The target is a subtilisin inhibitor-like protein from Antricoccus suffuscus.

Target sequence: MYPTVHIDHFQSPSGNLACMIIDDGSAPSSVRCDVLSHTFTPPQEPPGGCGATGFGSSIALAPGVPARFICAGDTVADPSLPVLAYGTTSVVGTFSCDSKEDGIVCADLGSGHWFRIAKASYSLN

Starting minibinder sequence: MKIKIIRMTLLQMYNLFKKLKKDYDLEYELLEDPINFVWLQIATHKKTGKETRYYAYTNGTLKIEER

Backbone model:
């Protein structure tokens, strides 16, 4: 059972992962995590592809929807972000993110959909 | 109808929508897109009833439709 905080924009202790949670009614609800450097092979791009933006470094959830990689031409990473220490959970609205030495796991607590993102691997649900 | 397309980071979009809530009623709809989450934000001005539609893409694109 991890200690819980409520930060909506944070980075991993190494700075290689960053996440942004939106669930305050100001914008559509989501959690997105970016990995800056990864060794895993991303899934195949869907038909149509990402065009001029990148694919394979960003995973997101929306309420009630399975996790998936997304196209990203920007980043949510920033070296000045607060660190979500290993062994800590951040909860914002319906979303929960656990910081672990082997990556970050984010879940939609209402639906049970989740993802894990790390340097060497990922999981989507 | 007037259409504008603006490049804007996810954080910039979030801050824009927070500012809009002061004068607009906002509602949103998640639209199907195979590679992005696309949010349709419908902003209705609290005093005039004027409607503006914002299509927010997670890839840093904001499309604005004004009537």
């Amino acid at each position: 059972m991890y200690p819980t905080v409520h930060i909506d924009h944070f980075q991993s202790p190494s700075g290689n992962l960053a996440c942004m949670i939106i669930d305050d009614g100001s914008a559509p609800s989501s959690v997105r995590c970016d990995v800056l450097s990864h060794t895993f092979t991303p899934p195949q791009e869907p038909p149509g592809g990402c065009g001029a933006t990148g694919f394979g470094s960003s995973i997101a959830l929306a309420p009630g929807v399975p996790a998936r990689f997304i196209c990203a031409g920007d980043t949510v990473a920033d070296p000045s972000l607060p660190v979500l220490a290993y062994g800590t959970t951040s909860v914002v609205g319906t979303f929960s993110c656990d910081s672990k030495e082997d990556g970050i796991v984010c879940a939609d607590l209402g639906s049970g959909h989740w993802f894990r993102i790390a340097k060497a691997s990922y999981s989507l649900n | 109808m007037k259409i504008k397309i603006i490049r804007m980071t996810l954080l910039q979009m979030y801050n824009l929508f927070k500012k809009l809530k002061k004068d607009y009623d906002l509602e949103y709809e998640l639209l199907e897109d195979p590679i992005n989450f696309v949010w349709l934000q419908i902003a209705t001005h609290k005093k005039t009833g004027k409607e503006t539609r914002y299509y927010a893409y997670t890839n840093g694109t904001l499309k604005i439709e004004e009537r």

All structures and binding effects described here are predicted by computation, not measured in a laboratory.

## Variant 1: L26T+F37E

L26T+F37E outperforms the starting design in silico and becomes the parent sequence. The binder's loop residue Phe37 lies against target Ala60, Leu61, Ala62, Val65 and Arg68, and its strand residue Leu26 grazes target Ser26. Neither replacement keeps a steady contact.

Elsewhere, binder Tyr28 gains target Ala27, binder Leu30 meets target Pro28, and binder Gln41 hydrogen-bonds to the target's Ser26 backbone, while binder Phe17, Asp33 and Ile35 each lose a contact. A better seat on the target's Ser26–Pro28 loop may outweigh those losses, though neither edit can be credited alone.

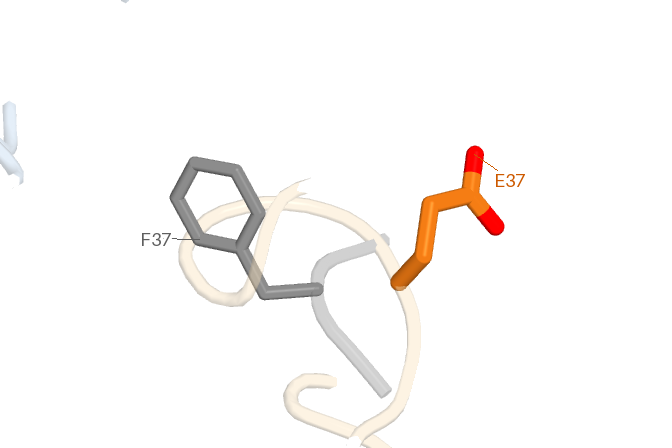
F37E is shown with the old binder laid onto the new pose, old side chain gray and new orange, with no target residue (blue in the close-ups) near enough to draw. Here and below, any dashes link polar atoms that lie close in one sampled model; the discussion ignores those that don't recur across predictions.

## Variant 2: K21R+I35A

With K21R+I35A, the design ranks lower than the parent sequence. Binder Lys21, on the first helix, rests against target Ser26, while binder Ile35, in a loop, has no steady partner. The variant cannot be placed reliably on the target, so neither the bulkier charged group nor the trimmed loop residue can be singled out.

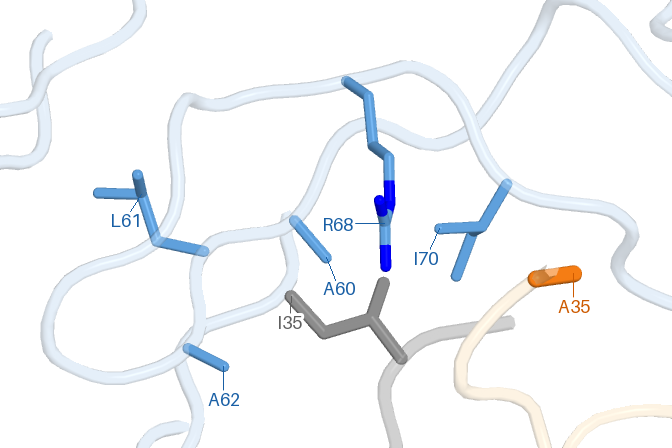
I35A is overlaid on the earlier pose, near target Ala60, Ala62, Arg68 and Ile70.

## Variant 3: Y28F+Q41Y

Y28F+Q41Y ranks far worse. Both binder positions sit on strands facing the same target loop, where Tyr28 touches Ala27 and Pro28 and Gln41 bonds to the Ser26 backbone. Phenylalanine drops a hydroxyl, and tyrosine puts a rigid ring in place of a flexible amide. Losing that amide's hydrogen bond is a plausible cost, but no dependable pose emerges to confirm it.

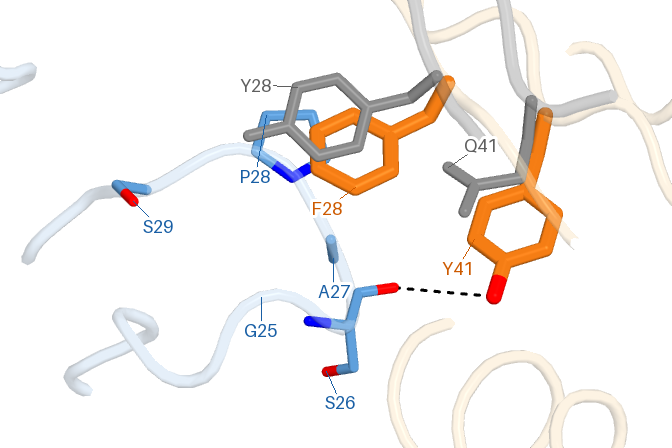
Y28F+Q41Y appears beside the target loop from Gly25 to Ser29.

## Variant 4: N36Y+Q41Y

The pair N36Y+Q41Y underperforms badly in silico, leaving the binding mode uncertain. In the parent sequence, loop residue Asn36 only brushes target Cys71. Q41Y is shared with the previous variant, which casts suspicion on replacing the binder's Gln41, although the extra ring at 36 could also be harmful.

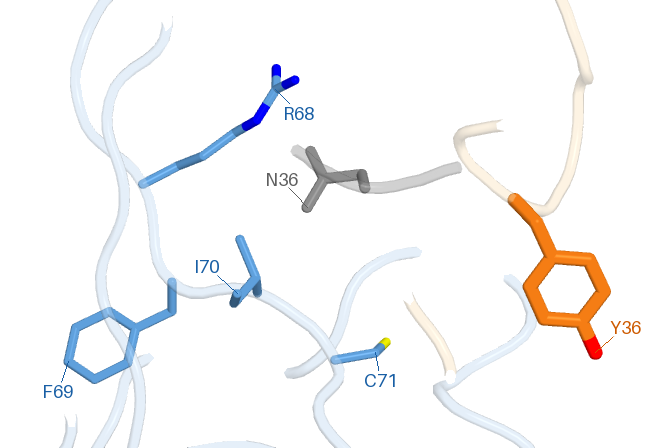
N36Y is laid onto the earlier pose alongside target Arg68 to Cys71.

## Variant 5: K21R

On its own, K21R ranks worse. Binder Lys21 contacts target Ser26, and arginine keeps the positive charge on a broader, flat tip, yet the model finds no convincing placement. This edit could therefore account for variant 2, though the contacts do not reveal why it hurts this parent sequence.

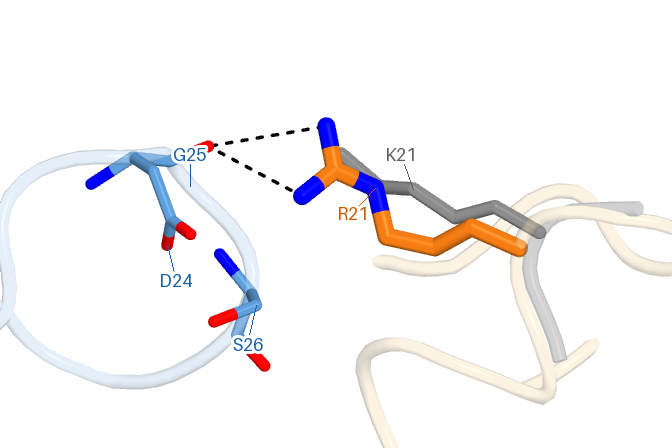
K21R is seen with target Asp24, Gly25 and Ser26.

## Variant 6: T58S

The single edit T58S ranks lower than the parent sequence. Thr58, in a binder loop, makes only glancing contact with target Cys71. Serine keeps the hydroxyl and sheds a methyl group, but the predicted complex becomes unreliable, which so light a contact does little to explain.

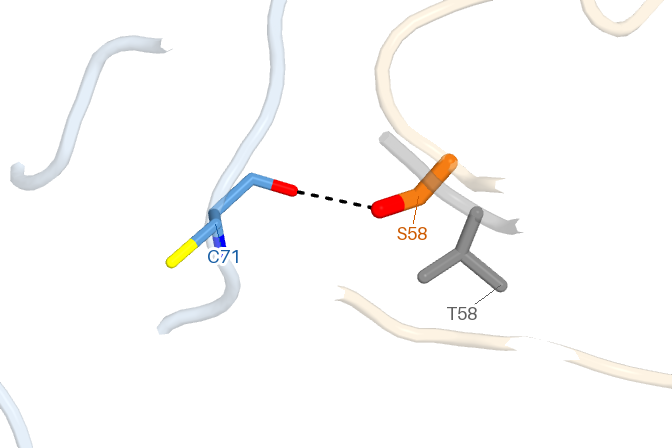
T58S is shown next to target Cys71.

## Variant 7: L11D+P34R

L11D+P34R ranks much lower, with no trustworthy pose. Binder Leu11, on the first helix, lies against target Met20, and aspartate would be a poor partner for that nonpolar side chain. Binder Pro34 has no steady contact, but its ring may hold its loop in shape. Either loss could be responsible.

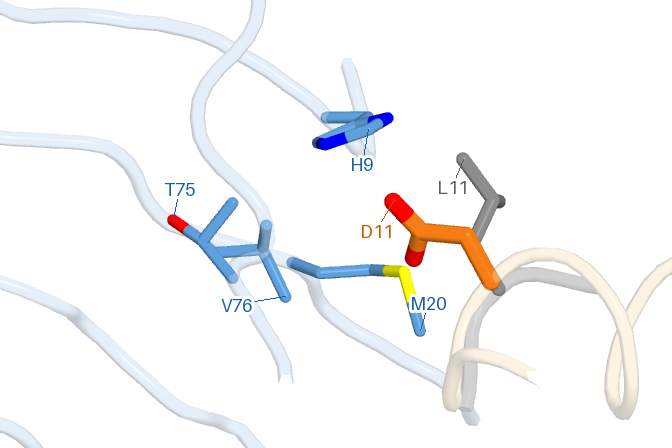
L11D is superimposed on the earlier pose near target His9, Met20, Thr75 and Val76.

## Variant 8: K21Q

K21Q underperforms the parent sequence in silico. Glutamine offers target Ser26 a shorter, neutral side chain in place of the binder's lysine, and the pose is left unresolved. Since arginine also ranks lower on this parent sequence, charge alone seems not to be the explanation.

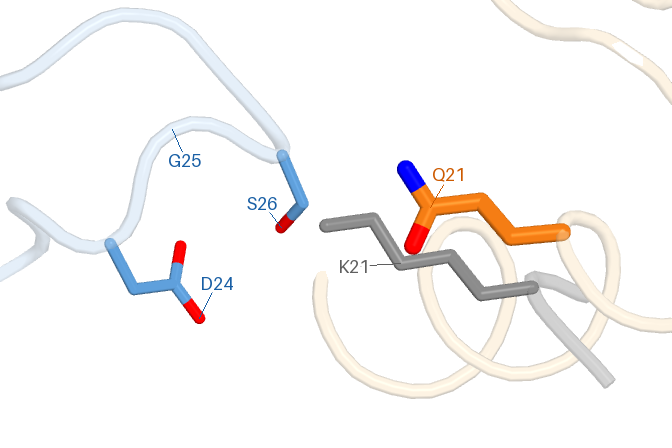
K21Q is drawn facing target Asp24, Gly25 and Ser26.

## Variant 9: L10Q+I35L

L10Q+I35L ranks about level with the parent sequence, which is retained. On the binder's helix, Leu10 makes a backbone hydrogen bond to target Asp74, whereas Gln10 merely skims Arg32, Cys71 and Asp74. Binder Leu35, unlike the isoleucine it replaces, settles against target Ala60, Leu61, Ala62 and Arg68, much of the patch Phe37 once covered. The new packing may offset the lost bond.

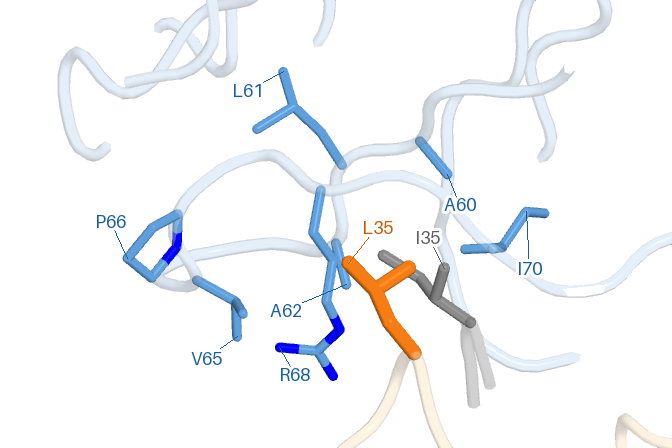
I35L is shown among target Ala60, Leu61, Ala62, Val65 and Arg68.

## Variant 10: K18N+I35Y

Combining K18N+I35Y gives a design that ranks far lower. Binder Lys18 reaches from the helix to target Ser26, a distance the shorter asparagine may not span. At binder position 35, tyrosine is much larger than the unengaged isoleucine and could crowd the interface. Without a credible pose, both explanations remain conjecture.

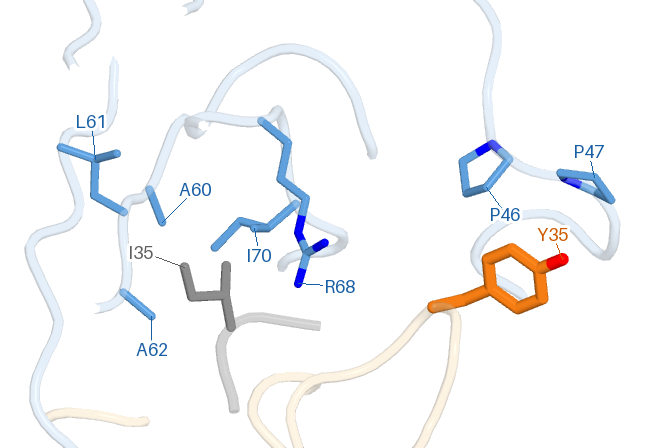
I35Y is placed on the earlier pose near target Pro46, Pro47, Ala62, Arg68 and Ile70.

## Variant 11: L10T+Y28V

L10T+Y28V ranks higher and takes over as the parent sequence. Binder Thr10 keeps leucine's backbone bond to target Asp74 and adds side-chain hydrogen bonds to Arg32 and Asp74. A short hydroxyl that can both donate and accept seems to suit this charged pair, which the longer glutamine hardly engaged.

Binder Val28 retains tyrosine's contacts with target Ala27 and Pro28 and adds Ser26, perhaps because a smaller side chain lets the strand approach more closely. Binder Phe17, Glu37 and Trp39 pick up target Ala27, Ile70 and Ile22, respectively, while binder Tyr14 loses Ser26. The two edits' shares of the gain cannot be separated.

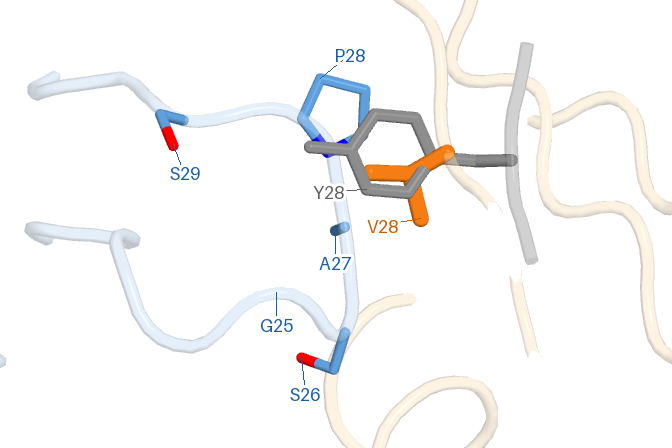
Y28V is shown against target Ser26, Ala27 and Pro28.

## Variant 12: P34R+L40Q

Against the new parent sequence, P34R+L40Q ranks far worse and has no well-defined pose. Binder Pro34 lightly touches target Arg68, so arginine here could bring like charges together as well as loosen the loop. Binder Leu40 only grazes target Pro28, but making this strand residue polar might unsettle the binder's fold.

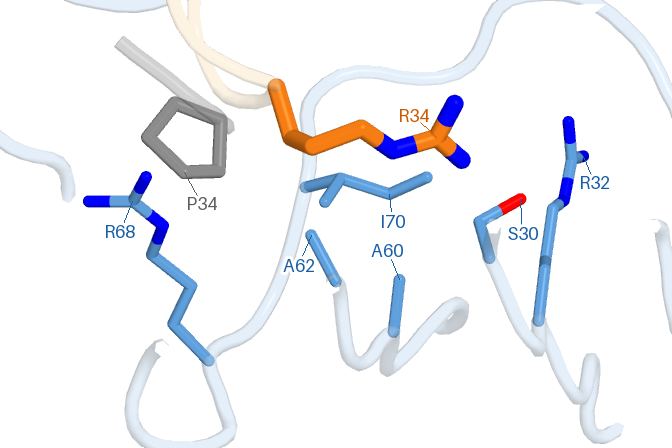
P34R is drawn with target Arg32, Ala60, Ala62, Arg68 and Ile70.

## Variant 13: K21Y+P34I

K21Y+P34I underperforms by a wide margin in silico. An aromatic ring replaces the binder lysine that meets target Ser26, and isoleucine replaces the proline beside target Arg68. Their new contacts cannot be determined with confidence. Isoleucine is uncharged, so any common problem at binder position 34 is more likely the loss of proline than repulsion.

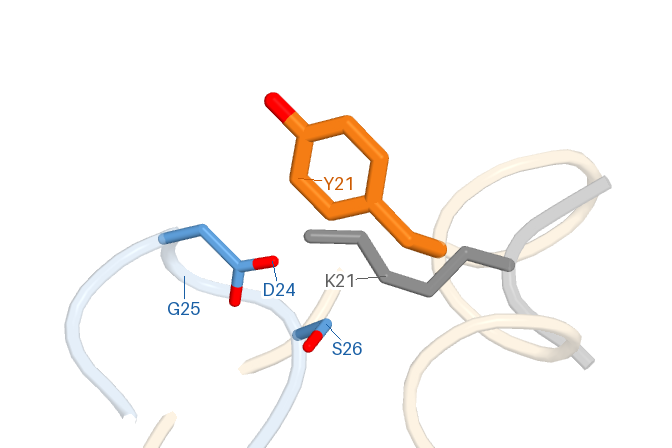
K21Y appears next to target Asp24, Gly25 and Ser26.

## Variant 14: L30F+L40V

The ranking is much worse for L30F+L40V. Binder Leu30 sits against target Pro28, which binder Leu40 just reaches. Both strand positions stay hydrophobic, but one grows and the other shrinks, and the model no longer settles on a pose. Shape probably matters here, either against the target or within the binder.

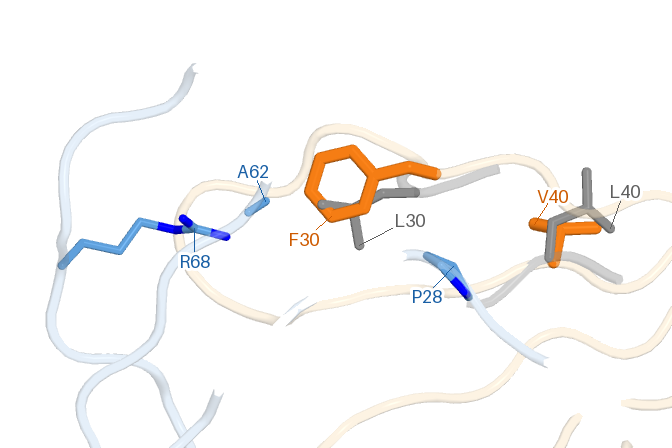
L30F+L40V is shown with target Pro28, Ala62 and Arg68.

## Variant 15: F17A+P34Q

F17A+P34Q ranks far below the parent sequence. The binder's Phe17 ring extends from the helix onto target Ser26 and Ala27, which alanine scarcely reaches. Binder Gln34 brushes target Pro47 as well as the Arg68 that proline touched, and binder Ile35 gains target Cys50. The lost aromatic packing is a likely cost, though this variant also lacks Pro34.

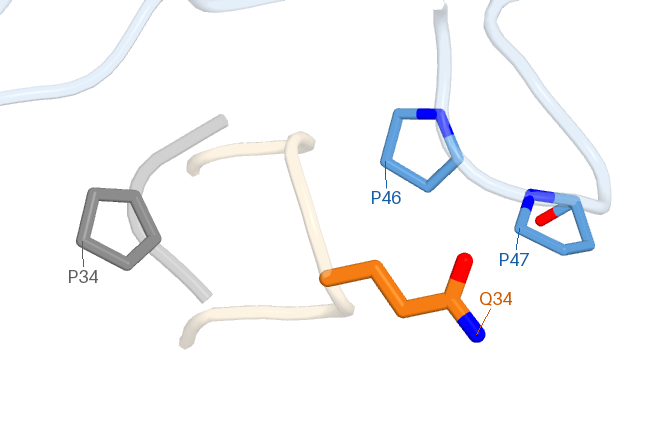
P34Q is shown near target Pro46 and Pro47, with the old binder laid onto the new pose.

## Variant 16: T58S

T58S now ranks far higher and becomes the parent sequence. Binder Thr58 and Ser58 make the same hydrogen bonds, one from the side chain to the target's Cys71 backbone and one between main chains with target Gly73. The only new contact is binder Tyr14 against target Met20, so the contacts hardly explain the size of the gain.

The same edit ranked lower in variant 6, before L10T+Y28V, when Thr58 only grazed Cys71. Dropping the methyl group may help only once this loop is held close to the target.

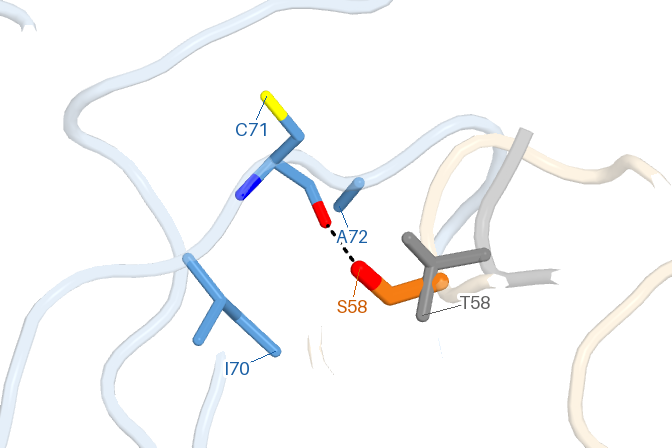
T58S is shown beside target Ile70, Cys71 and Ala72.

## Variant 17: K21R

This time K21R ranks about the same as the parent sequence and is not carried forward. Binder Arg21 keeps lysine's contact with target Ser26 and adds hydrogen bonds to that residue and the target's Asp24 backbone. These bring no clear predicted benefit, perhaps because exposed polar groups bond nearly as well to water. The penalty in variant 5 appears to depend on the surrounding sequence.

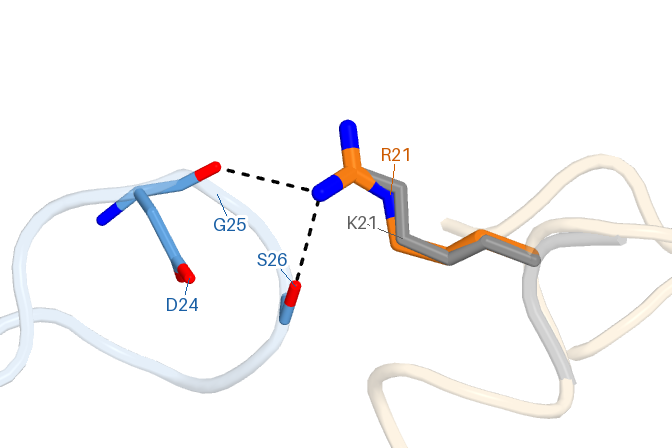
K21R is drawn with target Asp24, Gly25 and Ser26.

## The final design and what the target favors

The best design is variant 16, which carries L10T+L26T+Y28V+F37E+T58S. It ranks far better than the start, and its predicted interface is confident.

Final sequence: MKIKIIRMTTLQMYNLFKKLKKDYDTEVELLEDPINEVWLQIATHKKTGKETRYYAYSNGTLKIEER

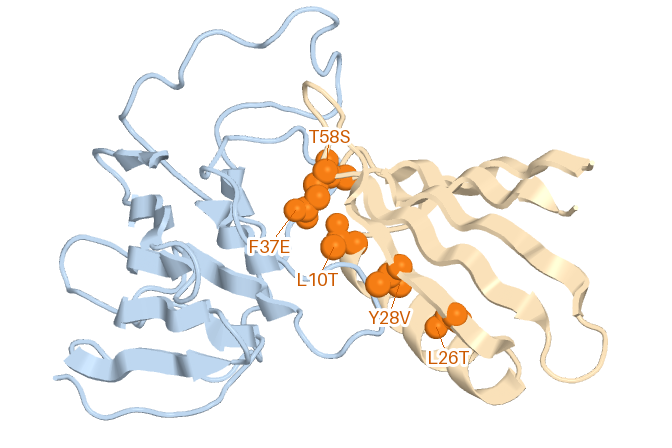
The whole final complex shows the target in pale blue and the binder in pale orange, with side chains that differ from the start as orange spheres.

The predictions favor nonpolar cover for the target's Met20, Ile22 and Ser26–Pro28 loop, supplied by binder Tyr14, Phe17, Leu30, Trp39 and a compact Val28. Around that patch, binder Tyr14 bonds to target Asp24, binder Gln41 bonds to the Ser26 backbone, and the long side chains of binder Lys18 and Lys21 rest on Ser26.

They also favor small hydroxyl residues at two binder positions: threonine at 10 for target Arg32 and Asp74, and, with Thr10 and Val28 present, serine at 58 for the target's Cys71–Gly73 backbone. The binder's 33–36 loop bonds through its main chain to target Arg68 and Cys71, with Ile35 against target Pro46 and Cys71, and every variant lacking its Pro34 ranks far lower.

On the binder, the predictions argue against tyrosine at 35, 36 or 41, aspartate at 11, shortening Phe17 or Lys18, and reshaping Leu30 or Leu40, although all this evidence, like that for Pro34, comes from paired edits. Extra contacts alone do not guarantee a higher rank, and an edit that underperforms on one parent sequence can outperform on another.